# Editing a Minibinder Against the Acetylase RimI

Target, the ribosomal protein S18 acetylase RimI: MIYYKDDELVIRNMEEADGQAFVEEFTAQGWHPDIAVYQKRIQDQAEGKCVALTAEYQGQPAGSVYVYLIPHNGPFKEKGWPEIHDFSVLQKYQRKGIGGKLMDAAEQIAGLYADTVCLAVGLHDGYGAAQRMYIKRGYIPDGTGVWYQGKQCEQYETVCTVDDDLVLFLSKKLRG

Starting binder, 63 residues: MFNLVPIEDGLAVEITQSQIDELADLLNKYGIKPSKVAMDGDKITVYLSEEVAERFLKALEAQ

The site on RimI combines a helix bearing Gln108, Gly111, Leu112 and Tyr113 with the N-terminal residues Met1 and Tyr3 and nearby loops and strands. The binder meets it with its first helix, the following loop, and its third and fourth strands. Every structure and binding outcome here is computed rather than measured.

Each mutant is made from, and compared with, the best design so far, called the incumbent. All edits are to the binder.

## 1. D21L

Problem: Binder Asp21, in the first helix, lies against target Gln108 and hydrogen-bonds to it. What does D21L do?

Solution: The mutant is less likely to bind, by the model, and has no reliable placement on the target. Leucine offers neither charge nor side-chain hydrogen bonds, which probably suits this polar spot poorly.

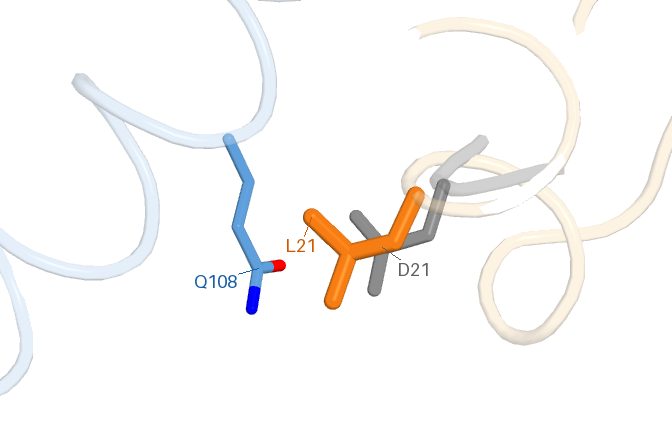
D21L near target Gln108, with the old side chain gray, the new one orange and the target's residues blue. Dashes in these pictures mark polar contacts in a single prediction; the text follows the consensus of the predictions, so the two can differ.

## 2. L27W

Problem: Binder Leu27, in the first helix, only grazes target Leu112. How does L27W fare?

Solution: It is far inferior by the score. No dependable pose emerges, but tryptophan may be too bulky to fit between the binder's helix and its surroundings.

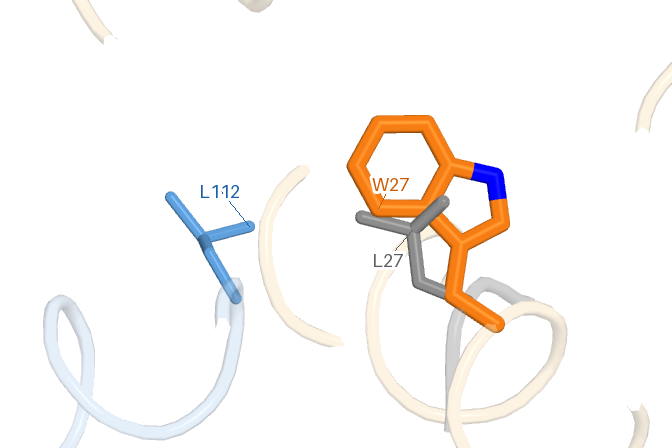
L27W beside target Leu112.

## 3. I15A

Problem: Binder Ile15, in the second strand, makes marginal contact with target Leu112. What follows from I15A?

Solution: The edit is computed to be unfavorable, and the docking becomes uncertain. So faint a contact hardly explains this; isoleucine may also support the binder's own core.

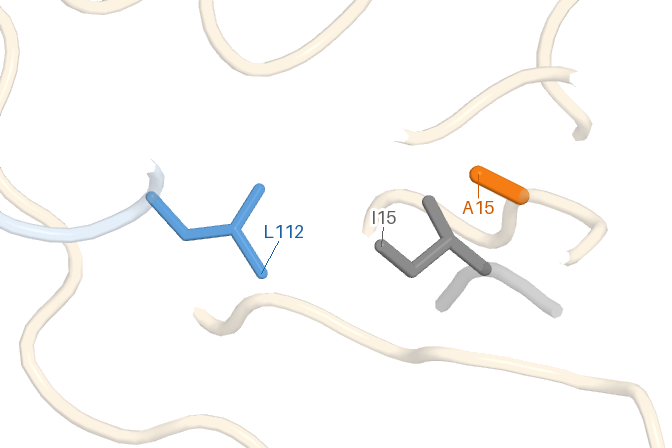
I15A with target Leu112.

## 4. L23W and K43Q

Problem: Binder Leu23, in the first helix, rests on target Leu112, while binder Lys43, in the fourth strand, brushes target Met1. What happens with L23W and K43Q together?

Solution: By the score, the pair is inferior, and the model cannot place the binder with confidence. Crowding by tryptophan is plausible, but the two edits cannot be judged separately.

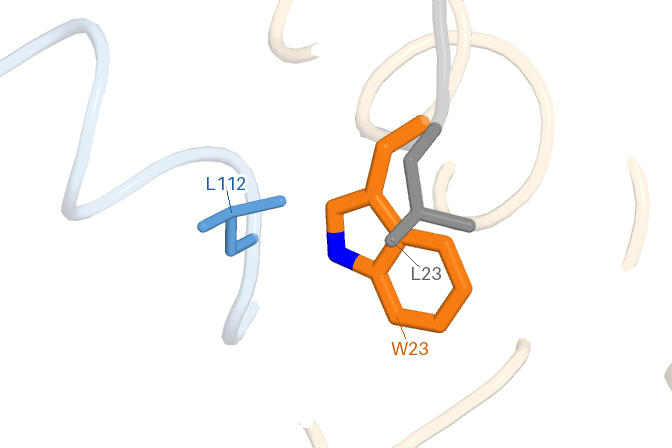
L23W near target Leu112, with the mutant laid onto the incumbent's pose.

## 5. I20A

Problem: Binder Ile20, in the first helix, nestles among target Tyr3, Gln108 and Leu112. What is the effect of I20A?

Solution: By the model, this mutant is far less likely to bind, and its pose is unresolved. Alanine probably leaves a hollow where isoleucine joined the target's N-terminal strand to its helix.

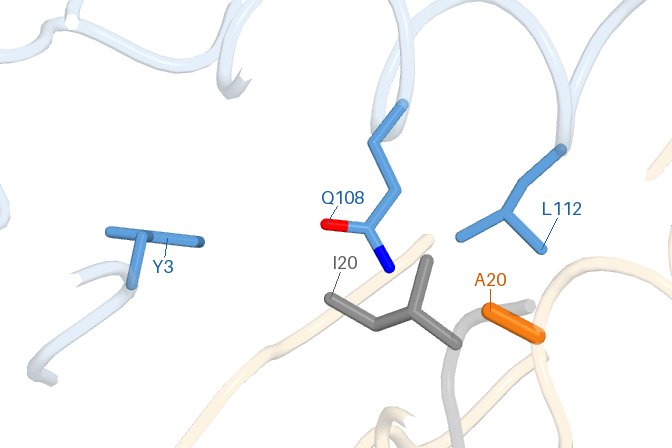
I20A among target Tyr3, Gln108 and Leu112.

## 6. D42Y

Problem: Binder Asp42, in the loop between the third and fourth strands, lightly touches target Met1. How does D42Y compare?

Solution: It is about level by the score, so the incumbent stays. Tyrosine also only skims Met1. Binder Leu27 gains contact with target Leu112, binder Met39 meets target Met1, and binder Gly41 forms a backbone-to-backbone hydrogen bond with target Ile2. Meanwhile, binder Gln17 loses target Met1 and its bond to the target's Tyr3 backbone, and binder Ala24 leaves target Gly111. The changes appear to cancel.

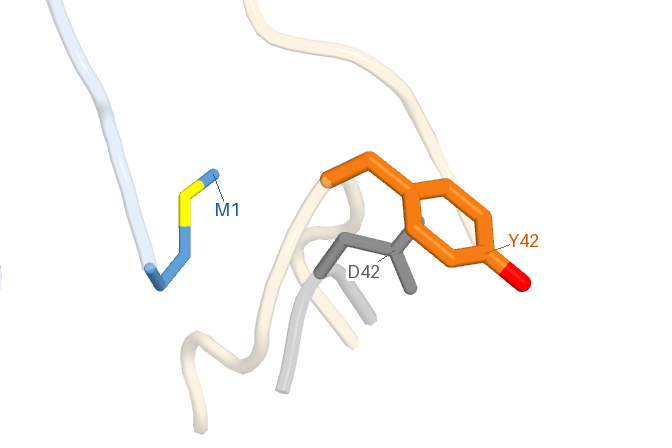
D42Y next to target Met1.

## 7. A24L and N28F

Problem: In the first helix, binder Ala24 sits against target Gly111 and Leu112. Binder Asn28 hydrogen-bonds to the backbone of target Gly111 and Asp115 and leans on the latter. What do A24L and N28F do together?

Solution: The combination is computed to be strongly unfavorable, with no trustworthy pose. Leucine may overfill a close approach, and phenylalanine cannot make asparagine's hydrogen bonds. Either or both could be responsible.

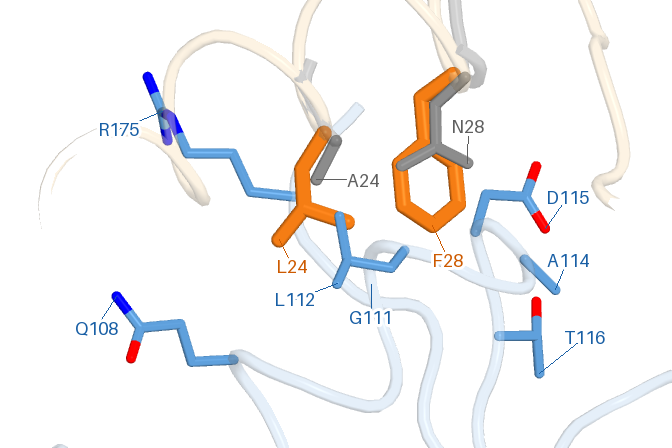
A24L and N28F laid onto the incumbent's pose, near target Gly111, Leu112, Asp115 and their neighbors.

## 8. P34W

Problem: Binder Pro34, in the loop after the first helix, lies on target Leu112. What does P34W bring?

Solution: Binding is much less likely, by the model, which finds no convincing arrangement. A large indole ring may not fit here, and the loop also loses proline's backbone constraint.

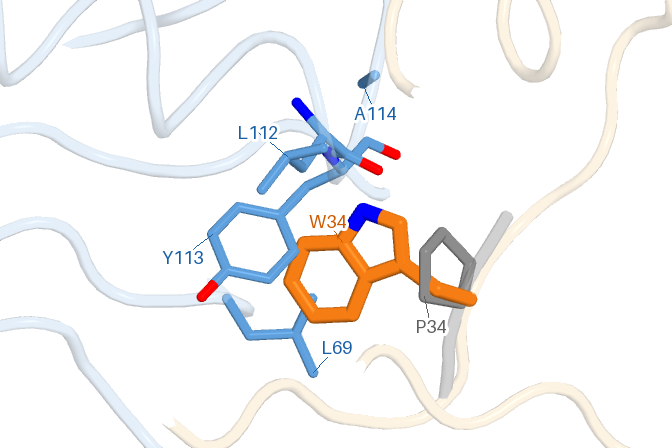
P34W laid onto the incumbent's pose, with target Leu69, Leu112, Tyr113 and Ala114.

## 9. I44L

Problem: Binder Ile44, in the fourth strand, contacts target Met1. How does I44L fare?

Solution: The mutant is far superior by the score and becomes the incumbent. Leucine keeps the Met1 contact. Binder Ile15 now settles against target Leu112, and binder Met39 gains target Met1 while losing target Val51. Moving the side chain's branch one carbon outward probably lets the hydrophobic surfaces fit more closely.

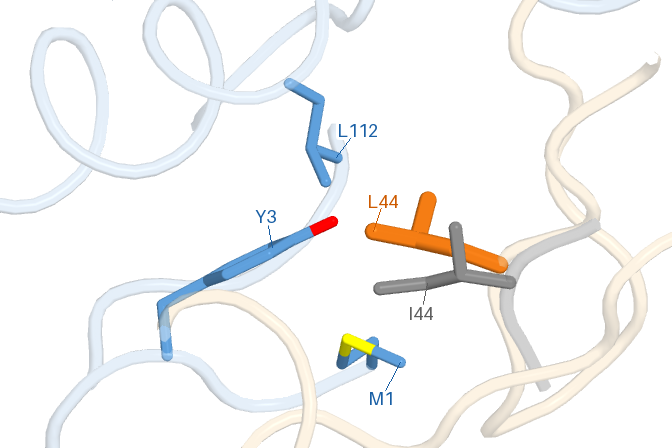
I44L with target Met1, Tyr3 and Leu112.

## 10. K33L

Problem: Binder Lys33, in the loop after the first helix, hydrogen-bonds to the backbone of target Gly80 and Tyr113 and lies against Gly80. What comes of K33L?

Solution: This edit is computed to be highly unfavorable. Leucine loses both bonds and only grazes target Tyr113, while binder Pro34 shifts from target Leu112 to Tyr113. Lysine's amino group likely anchors the loop to backbone carbonyls, which a hydrocarbon cannot do.

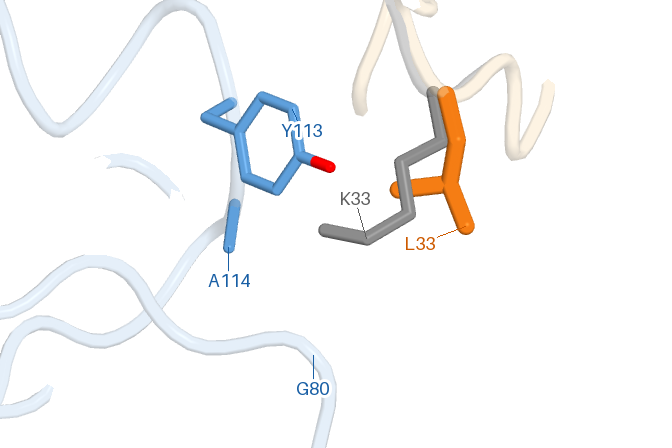
K33L near target Gly80, Tyr113 and Ala114.

## 11. L23H

Problem: Binder Leu23 meets target Leu112 from the first helix. What is the result of L23H?

Solution: The mutant is much inferior by the score, and its position on the target is uncertain. A polar imidazole ring is probably a poor partner for the target's leucine.

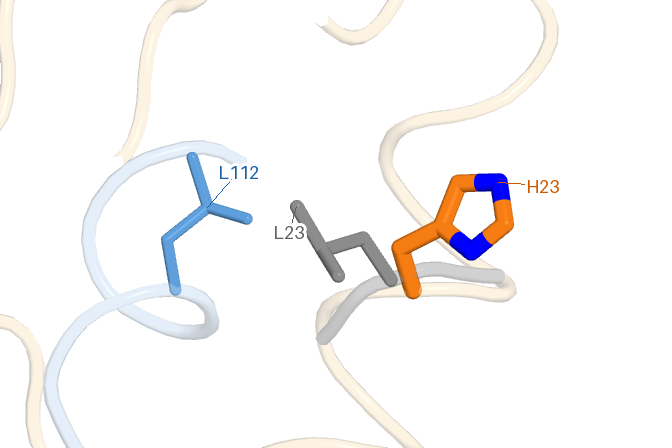
L23H laid onto the incumbent's pose, beside target Leu112.

## 12. L44V and E54K

Problem: Binder Leu44 rests against target Met1, while binder Glu54, in the second helix, has no consistent target contact. How do L44V and E54K fare together?

Solution: The model makes this mutant far less likely to bind and gives it no reliable pose. Valine may be too short for the space that leucine fills, though the charge reversal at position 54 could also contribute.

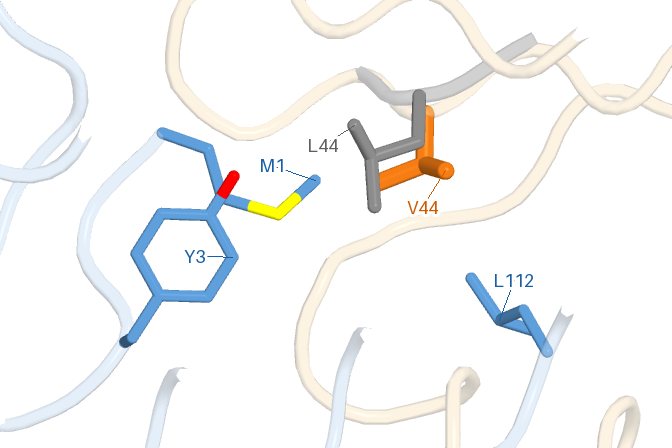
L44V laid onto the incumbent's pose, with target Met1, Tyr3 and Leu112.

## 13. P34A

Problem: The binder's loop residue Pro34 sits on target Leu112. What does P34A do?

Solution: It is computed to be unfavorable. Alanine makes only glancing contact with target Leu69 and Leu112. Since both a smaller and a larger replacement lose ground, proline's compact, rigid ring seems well matched to this spot.

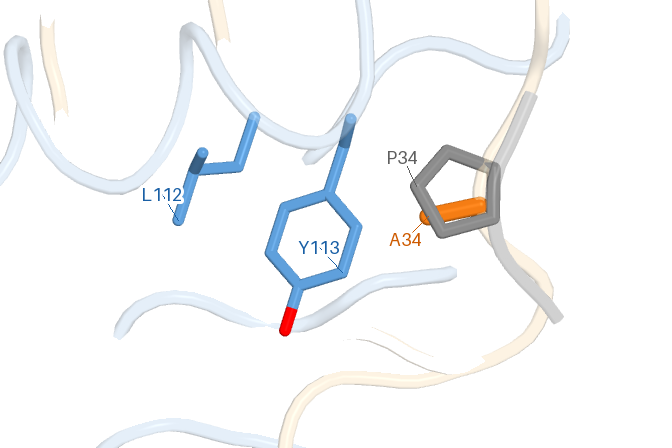
P34A beside target Leu112 and Tyr113.

## 14. I7T and D42G

Problem: Two binder loop residues change: Ile7, which has no lasting target contact, and Asp42, which brushes target Met1. What follows from I7T with D42G?

Solution: The mutant is more likely to bind, by the model, and both edits join I44L in the incumbent. Neither position gains a contact, but binder Lys33 and Pro34 now lie against target Tyr113, and binder Val37 reaches target Leu69. Glycine may ease a turn, or threonine may suit its loop better; neither edit can be credited alone.

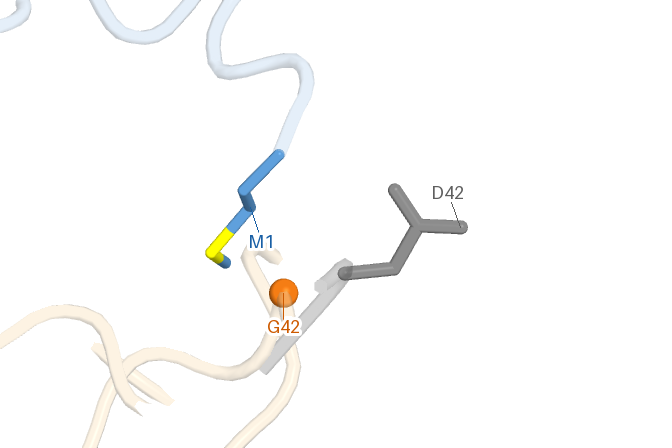
D42G next to target Met1.

## 15. K36Y and V37I

Problem: In the third strand, binder Lys36 contacts target Gly48, and binder Val37 contacts target Leu69 and Leu112. What is the effect of K36Y with V37I?

Solution: By the score, the mutant is inferior. Both positions keep their partners, and isoleucine adds target Tyr113, but binder Leu44 loses the contact it has with target Leu112 in the incumbent. Extra bulk from either edit may shift the sheet.

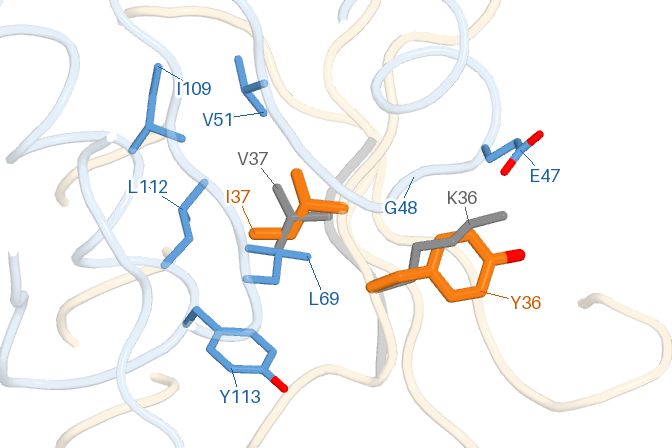
K36Y and V37I with target residues including Gly48, Leu69, Leu112 and Tyr113.

## 16. S35G

Problem: Binder Ser35, in the third strand, has no regular partner on the target. How does S35G compare?

Solution: Binding becomes less likely, by the model. Glycine has only a faint contact with target Leu69, which does not explain the result. Its flexibility may loosen the strand.

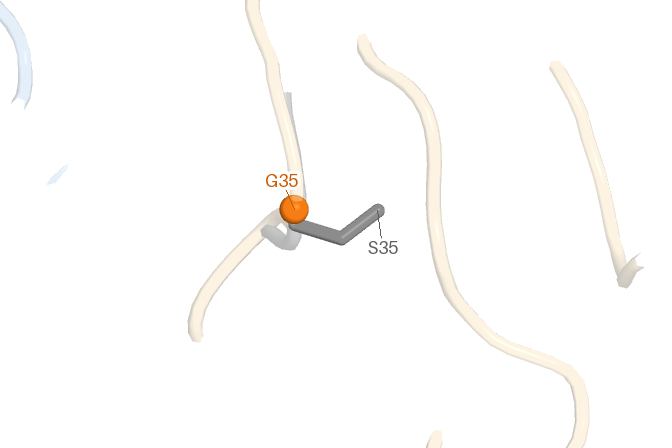
S35G, with no target residue near enough to be drawn.

## 17. D21E

Problem: Binder Asp21, in the first helix, touches and hydrogen-bonds to target Gln108. What does D21E do?

Solution: The edit is computed to be favorable and enters the incumbent. Glutamate trades Gln108 for a salt bridge with target Arg175. Binder Ala38 gains target Gly48, while binder Ala24, Lys33 and Val37 lose their packing against target Gly80 in the case of Lys33, and target Gly111 and Leu69 for the other two. The extra methylene probably brings the negative charge within reach of the arginine.

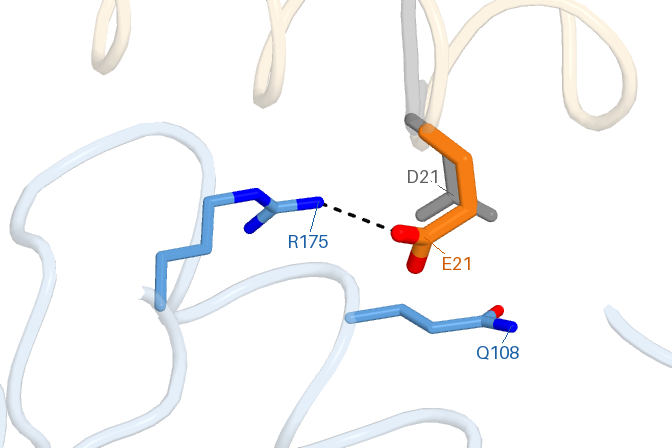
D21E with target Gln108 and Arg175.

## The resulting design

The best design is mutant 17, which carries I7T, D21E, D42G and I44L. It is far superior to the start by the score, and its interface is predicted with confidence.

Final sequence: MFNLVPTEDGLAVEITQSQIEELADLLNKYGIKPSKVAMDGGKLTVYLSEEVAERFLKALEAQ

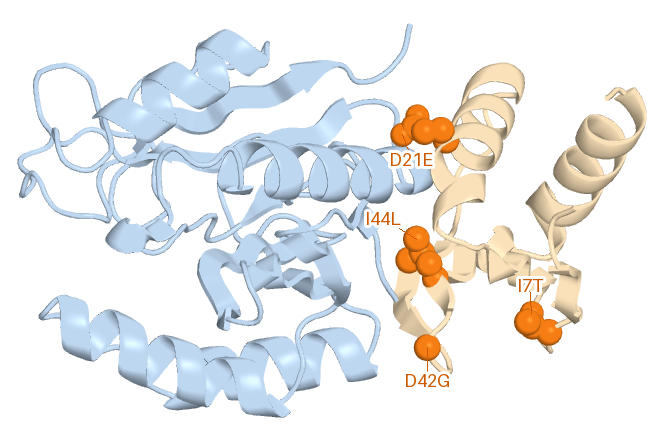
The whole final complex, with the target pale blue, the binder pale orange and the side chains that differ from the start as orange spheres.

## What RimI wants from a binder

The predictions favor a closely fitted aliphatic surface around target Leu112, supplied by binder Ile15, Ile20, Leu23, Ala24, Val37, Leu44 and Val46. Shape matters: binder position 20 does much better with isoleucine than alanine, and position 44, which also meets target Met1, much better with leucine than isoleucine.

Around this patch, they favor polar side chains with reach: binder Lys33 for the backbone of target Gly80 and Tyr113, and binder Glu21, which joins binder Asp25 in pairing with target Arg175. They also favor keeping binder Pro34 and Ser35. Binder Thr7 and Gly42 are supported only as a pair.

The predictions argue against shrinking binder positions 15 or 20 to alanine, placing histidine at 23, using leucine at 21 or 33, and putting tryptophan at 27 or 34. Larger residues at 23, 24, 28, 36 and 37, and valine at 44, also look unpromising, though that evidence comes from paired edits.